Substitutions in an antibody Fv against a bacterial ADP-ribosyltransferase

The target is NAD(+)--protein-arginine ADP-ribosyltransferase from Flavobacteriales, or possibly one domain of it: MTAEYSAMKDLMMLACSKLPKQLNVTVFRGAGLTESNFEKTLIKGQKFNFKGHFTSSSIDDFIADDFRRVGNGDVIWQIESKTGVDLKMINSSESEVLFKPYTQYELIDIVSSTKNHNVYIYKIKEL

The starting antibody Fv is: VH: QVQLQQSGPRLVRPSQTLSLTCAISGDSITNFRALWNWIRQSPSRGLEWLGYTLYLSRWSNDYAVSVKSRITVNPDTSRNQFTLQLNSVTPEDTALYYCARLDRLTPETYWGQGTLVTVSS VL: QSALTQPASVSGSPGQSITISCTGTSSDIGNNENVSWYQQHPDKAPKVLLYYVSKRPSGVSSRFSGSKSGNTASLTISGLQAEDQADYHCSSITLDQKWVFGGGTKLTVL

A model of the two together, with the target as the first chain:
């Protein structure tokens, strides 16, 4: 891990600790194509995390769907936030909400998108 | 109500391929909620999950490590059924074979009637 | 070997309560809510008895209850009846999405 990457990670962790948390806010993440069966085999009530990466999301579901489309994915994560952090003060160009690495979630429901029957909305809540 | 009906031979010779079919009624094999599984049961190993097929915009499969090199689970949408193929069988593959539907949103399961397969010379 | 450990057999008399244990890892049991129990009578397929550790499907008697402590899940059968004589299997869904089973427990009603 380079010194610049380590410093960036530390800054993002600090931002997550200091910036206002988005409690009870619904945010969306468009997922690109993945080679794992992870999202395909999640079962309601299963607790999970997205590993050691920061998780980027948006309050705008159209932005999330654009990321999904560009990534040729078939999943939109609908997240009920508890500790997600609005990055507006750091990057004013997007309504981005960021979650720390290893943030825990629970799968609540999976539904087909009303806009595109080949897209599935995974409803999850932060624990 | 979902029902699973199994068919296939009961005796298979060593080194041959075991093939079993599971026909689905009361649900579609393309239901995104359903994992379509094969499981076997023997006195020495109890219940043993073998693998599944799942449709979520495209087909996905996963298999138990113990059989991964020899197994294929194939969906057939036109007949609303799925098959187990287990290659190069040995007497250790003698077991009672079940197909089963696992629902991702309600963890209820539906099982076929079972097929006792004997692998013997 | 089974990923989850159950006693090979348990026995009880009618009217008693019995408990069957199922022990695994923290990822398979301790921190896992997708723990299920199945009842299997001779020559029949397993039937789900409990899911999410303790939840009963419609039509399952309240005599069957489930709990979890640490890395051990427990099935308790109260008011034991002759019809409860069967094999009992625990299961979970692993973090890598594999369906795993215990070795099974034969319950004898004396």
């Amino acid at each position: 891990m380079t010194a610049e990457y380590s410093a960036m990670k530390d800054l993002m962790m600090l931002a997550c600790s200091k910036l206002p948390k988005q409690l009870n806010v619904t945010v969306f993440r468009g997922a690109g194509l993945t080679e794992s069966n992870f999202e395909k085999t999640l079962i309601k009530g299963q607790k999970f995390n997205f590993k050691g990466h920061f998780t980027s999301s948006s309050i705008d579901d159209f932005i999330a769907d654009d990321f999904r489309r560009v990534g040729n994915g078939d999943v939109i994560w609908q997240i009920e936030s508890k500790t997600g952090v609005d990055l507006k003060m750091i990057n004013s160009s997007e309504s981005e909400v960021l979650f720390k690495p290893y943030t825990q979630y629970e799968l609540i429901d999976i539904v087909s998108s009303t806009k595109n029957h080949n897209v599935y909305i995974y409803k999850i809540k932060e624990l | 109500q979902v029902q699973l009906q199994q068919s296939g031979p009961r005796l298979v010779r060593p080194s041959q391929t075991l093939s079993l079919t599971c026909a689905i009624s009361g649900d579609s094999i393309t239901n995104f909620r359903a994992l379509w599984n094969w499981i076997r049961q023997s006195p020495s190993r109890g219940l043993e999950w073998l693998g599944y097929t799942l449709y979520l915009s495209r087909w996905s499969n996963d298999y138990a490590v113990s059989v991964k090199s020899r197994i294929t689970v194939n969906p057939d949408t036109s007949r609303n059924q799925f098959t187990l193929q287990l290659n190069s069988v040995t007497p250790e593959d003698t077991a009672l074979y079940y197909c089963a539907r696992l629902d991702r949103l309600t963890p209820e399961t539906y099982w076929g009637q079972g097929t006792l397969v004997t692998v013997s010379s | 070997q089974s990923a989850l450990t159950q006693p090979a057999s348990v026995s009880g008399s009618p009217g008693q309560s019995i408990t069957i244990s199922c022990t695994g890892t923290s990822s398979d049991i301790g921190n896992n809510e997708n723990v299920s129990w199945y009842q299997q009578h001779p020559d029949k397929a397993p039937k789900v008895l409990l899911y999410y550790v303790s939840k009963r499907p419609s039509g399952v008697s309240s005599r069957f209850s489930g709990s979890k402590s640490g890395n051990t899940a427990s099935l308790t059968i109260s008011g034991l009846q002759a019809e409860d004589q069967a094999d009992y299997h625990c299961s979970s869904i692993t973090l890598d999405q594999k369906w795993v089973f215990g070795g099974g427990t034969k319950l004898t009603v004396l």

HC and LC mark the antibody's heavy and light chains, and numbering runs sequentially along each chain. The site includes the target's helical K40 and T41, loop residues I43, K44 and D74, and strand residues Q46, I110 and Y120. At the start, HC R104 hydrogen bonds to the target backbone between E39 and K44, HC F32 and HC L105 rest against target I110, and CDR-H2 reaches target D74.

All structures here are predicted, and the binding outcomes are computed from their interfaces rather than measured. Each candidate is built on and compared with the template, the best design so far.

What does HC L35A do in CDR-H1? Computed binding goes down sharply, and the starting design remains the template. The leucine only grazes target T41, yet with alanine the complex cannot be modelled reliably. So small a contact does not explain the loss; the leucine may help support the binding loops.

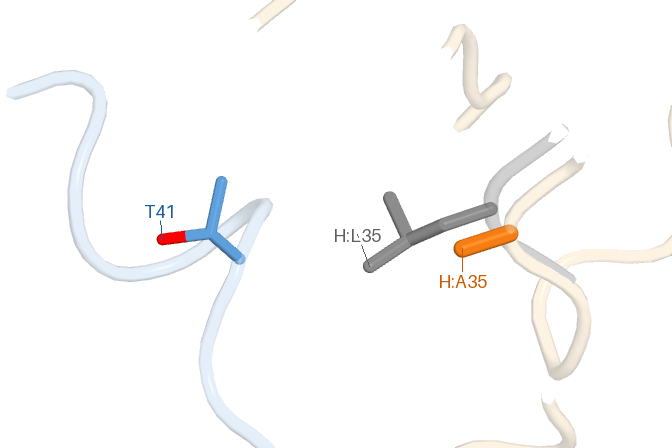
HC L35A is shown near target T41, with the old side chain gray, the new one orange and the target blue. Dashes in these pictures mark polar contacts in a single prediction; the text goes by what most predictions agree on, which may be fewer bonds.

How does HC S60Y + LC E33D fare? It is predicted to bind more tightly and becomes the template. In CDR-H2, serine hardly reaches target N37 and K40, whereas tyrosine lies against both and hydrogen bonds to K40. In CDR-L1, aspartate turns a marginal contact with target K47 into a salt bridge. Either substitution could be responsible, and the gain comes although HC R58 loses its salt bridge to target D74.

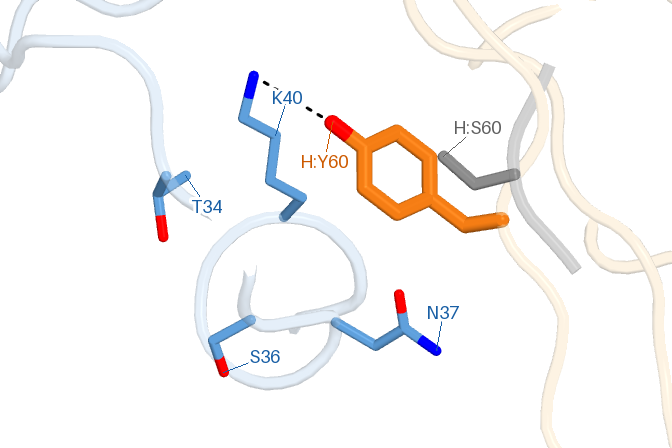
HC S60Y appears with target T34, S36, N37 and K40.

What happens with HC Y60Q + LC L95Q? This candidate is predicted to bind more weakly and is set aside. Glutamine at HC 60 gives up the ring's packing and the hydrogen bond to target K40. In CDR-L3, LC Q95 gains a backbone hydrogen bond to target Q46, but LC T94 loses one. The missing ring is a plausible cause, though it is not tested alone.

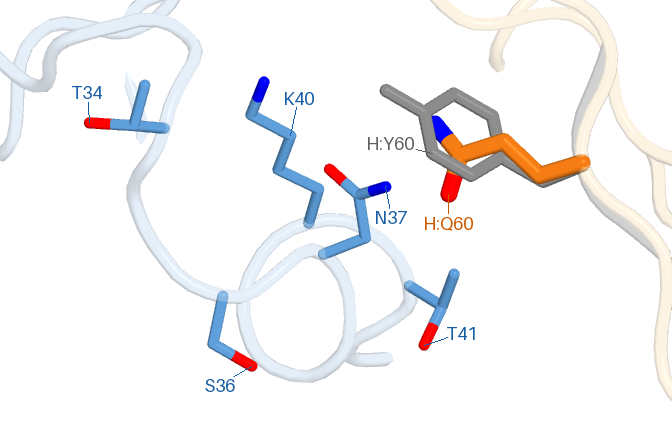
HC Y60Q is drawn beside target N37, K40 and T41.

What is the effect of HC L56V + HC L105V? Computed binding stays about level, and the template is unchanged. Valine at HC 56 keeps target Y120 but loses K40 and Y122, while valine at HC 105, in CDR-H3, keeps target I110 but loses D109. The remaining hydrophobic contacts may be the ones that matter.

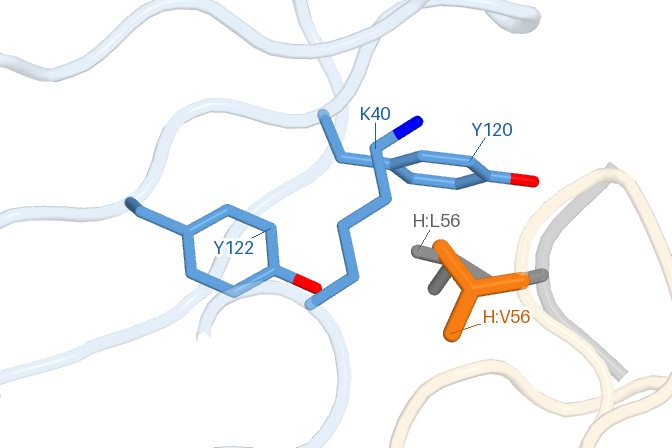
HC L56V is shown with target K40, Y120 and Y122.

How does LC Q97N compare? It is predicted to bind about as tightly, so glutamine stays. The shorter amide in CDR-L3 still hydrogen bonds to target T41 and Q46, and also engages target F38. Elsewhere, HC Y60 gains a hydrogen bond to target D74 while LC D33 loses its salt bridge, and the changes appear to balance.

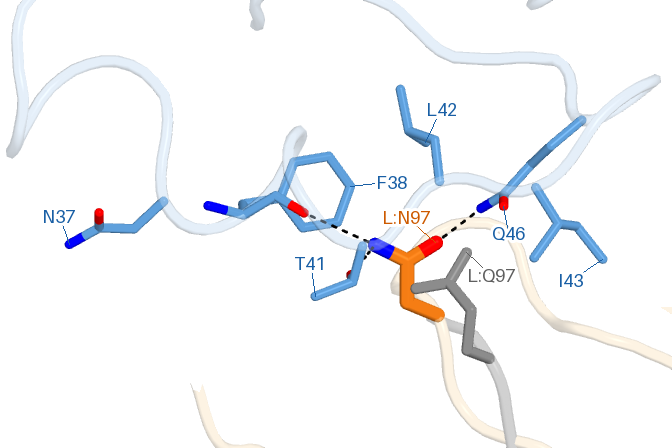
LC Q97N sits among target F38, T41, L42 and Q46.

What follows from HC Y60S + LC Q97G? Computed binding goes down, and neither substitution is kept. Serine still touches target K40 but loses the hydrogen bond to it and the packing against N37. Glycine has no amide to offer target T41 and Q46. Both losses may contribute, and the returning salt bridge between HC R58 and target D74 does not make up for them.

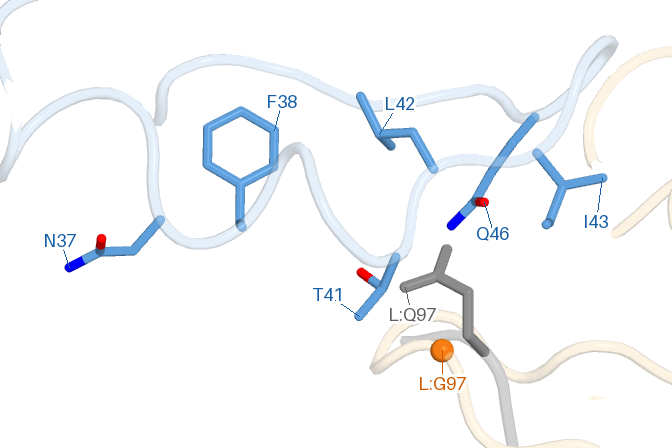
LC Q97G is pictured with target T41, L42 and Q46.

What does HC L56W do? It is predicted to bind far more weakly, so the template stands. Tryptophan retains the leucine's contacts with target K40, Y120 and Y122 and adds a hydrogen bond to D74. However, HC L35 loses its packing against target I43, and HC L54 and LC Q97 each lose an interaction with target T41. The bulky ring probably shifts the surrounding interface.

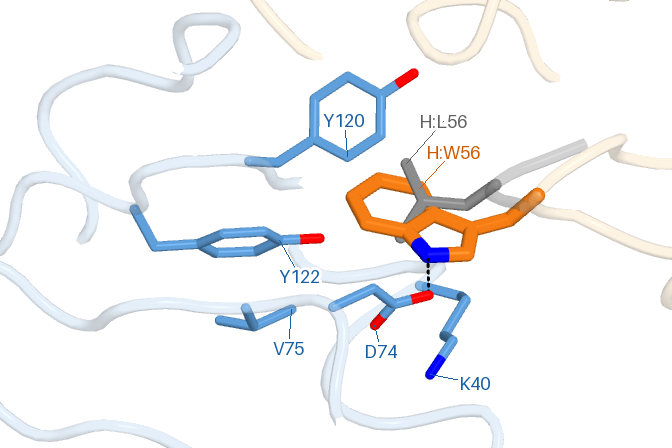
HC L56W appears beside target K40, D74, Y120 and Y122.

How does LC N34L fare? Computed binding goes up, making this the new template. The CDR-L1 asparagine only skims target K44, G45 and Q46, while leucine settles against I43 and Q46. Covering the hydrophobic target I43 with a nonpolar side chain likely helps. Further away, HC R58 gains a hydrogen bond to the backbone of target N72, and HC Y60 gains one to target D74.

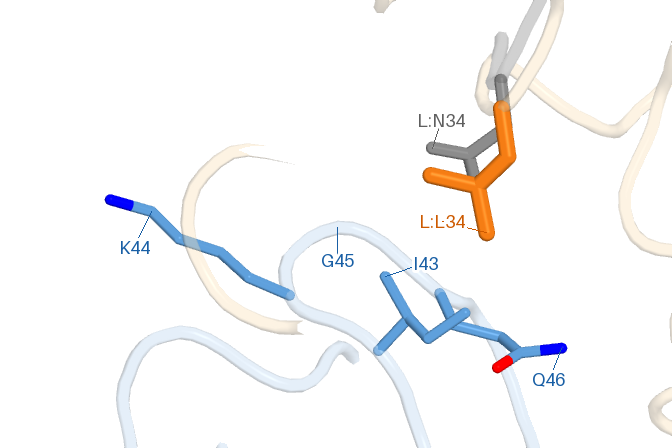
LC N34L is drawn with target I43, K44, G45 and Q46.

What happens with HC S57G? The candidate is predicted to bind more weakly, and serine is retained. This CDR-H2 serine holds target D74 through backbone and side-chain hydrogen bonds, a natural match for an acidic residue. Glycine makes neither and merely brushes target N118 and Y120. HC L56 also loses its contact with D74, suggesting that the loop sits less well.

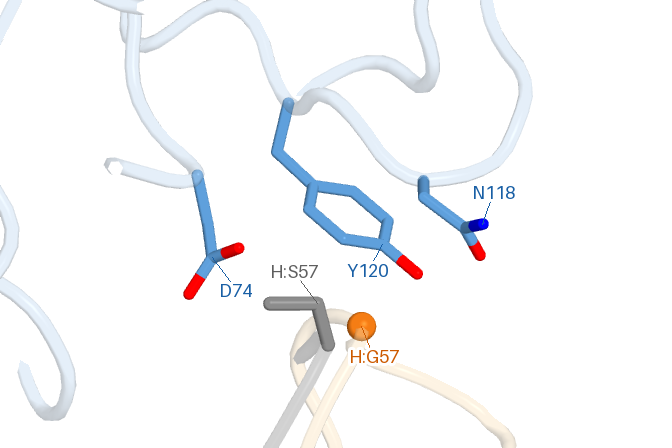
HC S57G is shown near target D74, N118 and Y120.

What is the effect of HC F32N + HC Y60R? Computed binding falls steeply, and the pair is dropped. In CDR-H1, phenylalanine covers target I110 and Y120, whereas asparagine hydrogen bonds to Y120 but loses I110. Arginine at HC 60 bonds to the backbone of target N37, but gives up D74 and brings a positive charge close to K40. Lost hydrophobic contact and charge repulsion may both count.

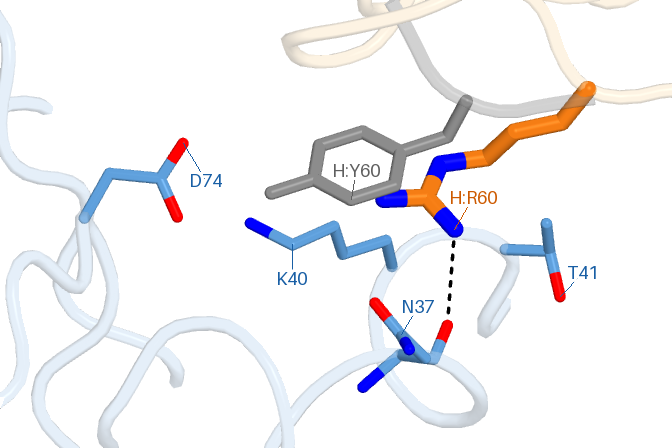
HC Y60R appears with target N37, K40, T41 and D74.

How does HC P107G + LC I93Q compare? It is predicted to bind more tightly and takes over as the template. The direct contacts explain little: the CDR-H3 glycine loses the proline's faint touch on target I43, and the CDR-L3 glutamine rests against I43 as isoleucine does. Nearby, though, HC L102 now meets target I43, and LC L95 meets target Q46 and F48. The loops may settle differently, through either substitution or both.

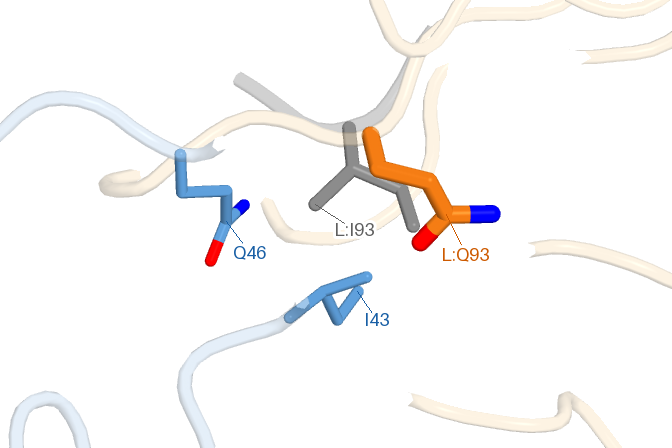
LC I93Q is pictured beside target I43 and Q46.

What follows from HC S57G + HC R58S? Computed binding goes down, leaving the template in place. Glycine again removes the hydrogen bonds to target D74. Serine at HC 58 lacks the arginine's reach, losing the contact with target L33 and the bond to the N72 backbone. Since HC S57G is unfavorable alone, the share due to HC R58S is unclear.

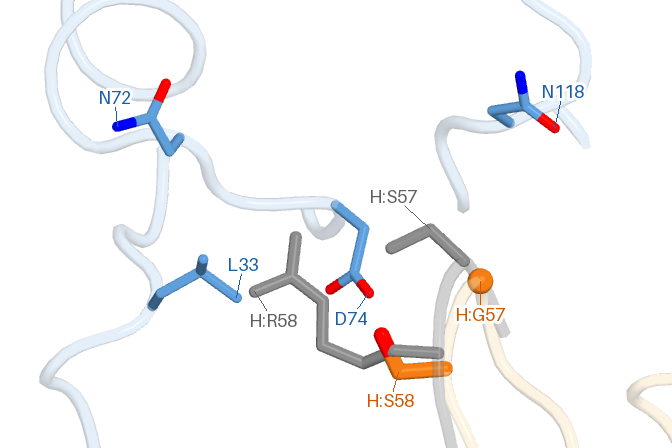
HC S57G + HC R58S is shown with target L33, N72, D74 and N118.

What does HC L105I + LC T94N do? This pair is predicted to bind more weakly and is not carried forward. Isoleucine contacts target I110 as leucine does, and LC N94 gains a backbone hydrogen bond to target Q46, which threonine scarcely reaches. Yet LC L95 loses its packing against target Q46 and F48. That may outweigh both the new bond and a restored salt bridge from LC D33 to target K47.

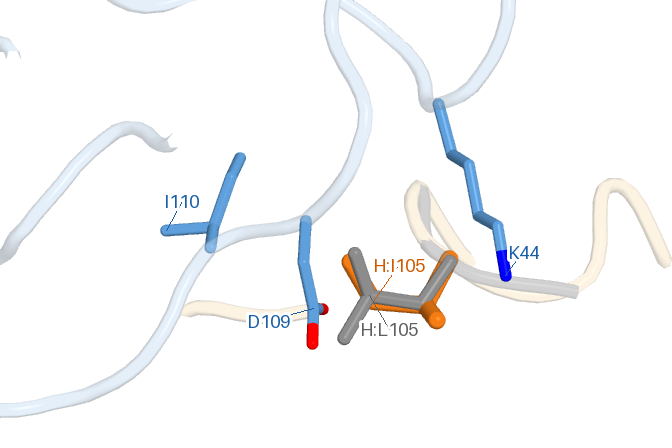
HC L105I is drawn near target K44, D109 and I110.

How does HC L56F fare? Computed binding goes down a long way, so leucine stays. Phenylalanine adds target Y122 to the leucine's contacts, but neighboring HC S57 loses its backbone hydrogen bond to target D74, and HC Y52 loses its bond to target T41. As with tryptophan, an aromatic ring here seems to gain contacts by displacing others.

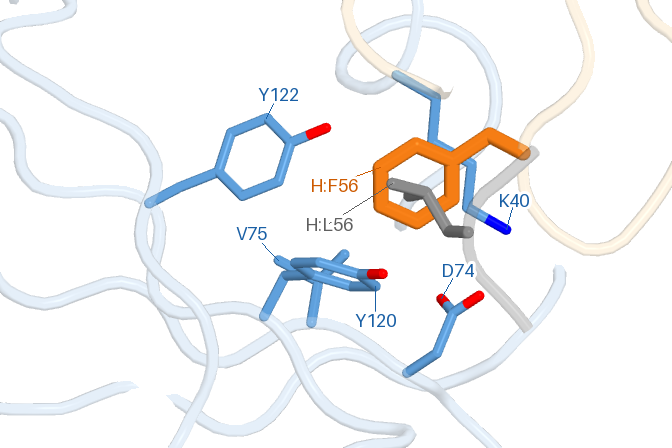
HC L56F sits among target K40, D74, Y120 and Y122.

What happens with LC N31Y? It is predicted to bind more weakly, and the template holds. The CDR-L1 asparagine only grazes target K47, and tyrosine does no more at target K51. Meanwhile HC L35 loses its packing against target I43, and HC Y52 and HC L54 lose interactions with target T41, hinting at a shifted pose.

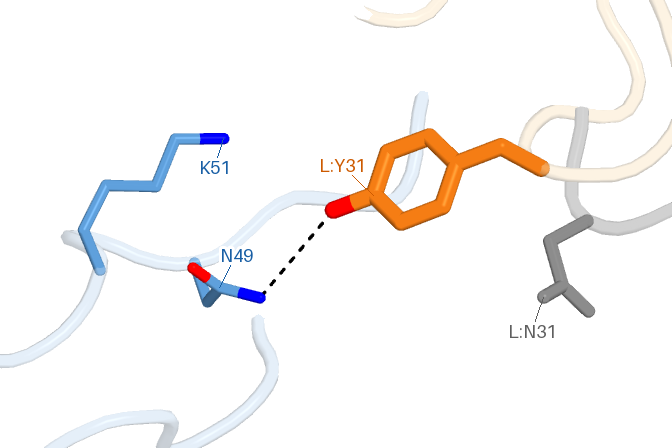
LC N31Y is shown near target N49 and K51, with the old binder laid onto the new pose.

Which design ranks highest overall? It carries HC S60Y + HC P107G + LC E33D + LC N34L + LC I93Q and is predicted to bind far more tightly than the start, with a confidently modelled interface.

Its sequence is: VH: QVQLQQSGPRLVRPSQTLSLTCAISGDSITNFRALWNWIRQSPSRGLEWLGYTLYLSRWYNDYAVSVKSRITVNPDTSRNQFTLQLNSVTPEDTALYYCARLDRLTGETYWGQGTLVTVSS VL: QSALTQPASVSGSPGQSITISCTGTSSDIGNNDLVSWYQQHPDKAPKVLLYYVSKRPSGVSSRFSGSKSGNTASLTISGLQAEDQADYHCSSQTLDQKWVFGGGTKLTVL

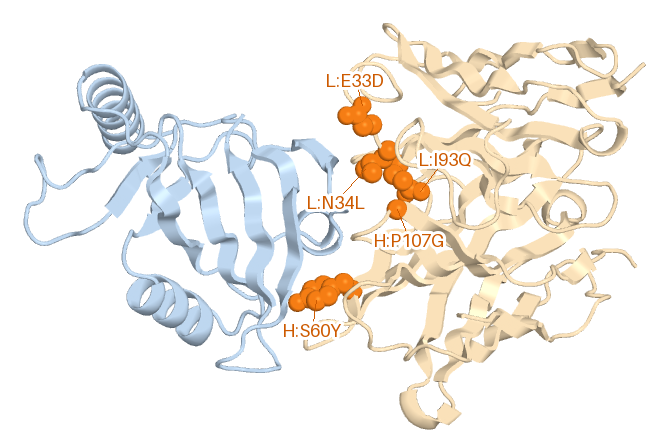
The whole complex shows the target in pale blue and the binder in pale orange, with side chains that differ from the start as orange spheres.

What does this target want from a binder? The predictions favor nonpolar cover around target I43, supplied by HC L35, HC L102 and LC L34, with LC Q93 alongside. Of the retained substitutions, only LC N34L shows its benefit in isolation. Hydrophobic side chains at HC 32 and HC 105 cover target I110, and LC L95 lies against target F38, Q46 and F48. On the polar side, the favored design uses HC R104 to bond to the target backbone, serine at HC 57 to hold target D74, and tyrosine at HC 60 to span target N37, K40 and D74.

The predictions also favor a modest aliphatic side chain at HC 56 and accept either amide at LC 97. They disfavor aromatic rings at HC 56, alanine at HC 35, glycine at HC 57 and tyrosine at LC 31. Every candidate that replaces HC Y60 or HC F32 also ranks lower, though always with a second substitution. An added contact seems worthwhile only if the main packing and hydrogen bonds around it survive.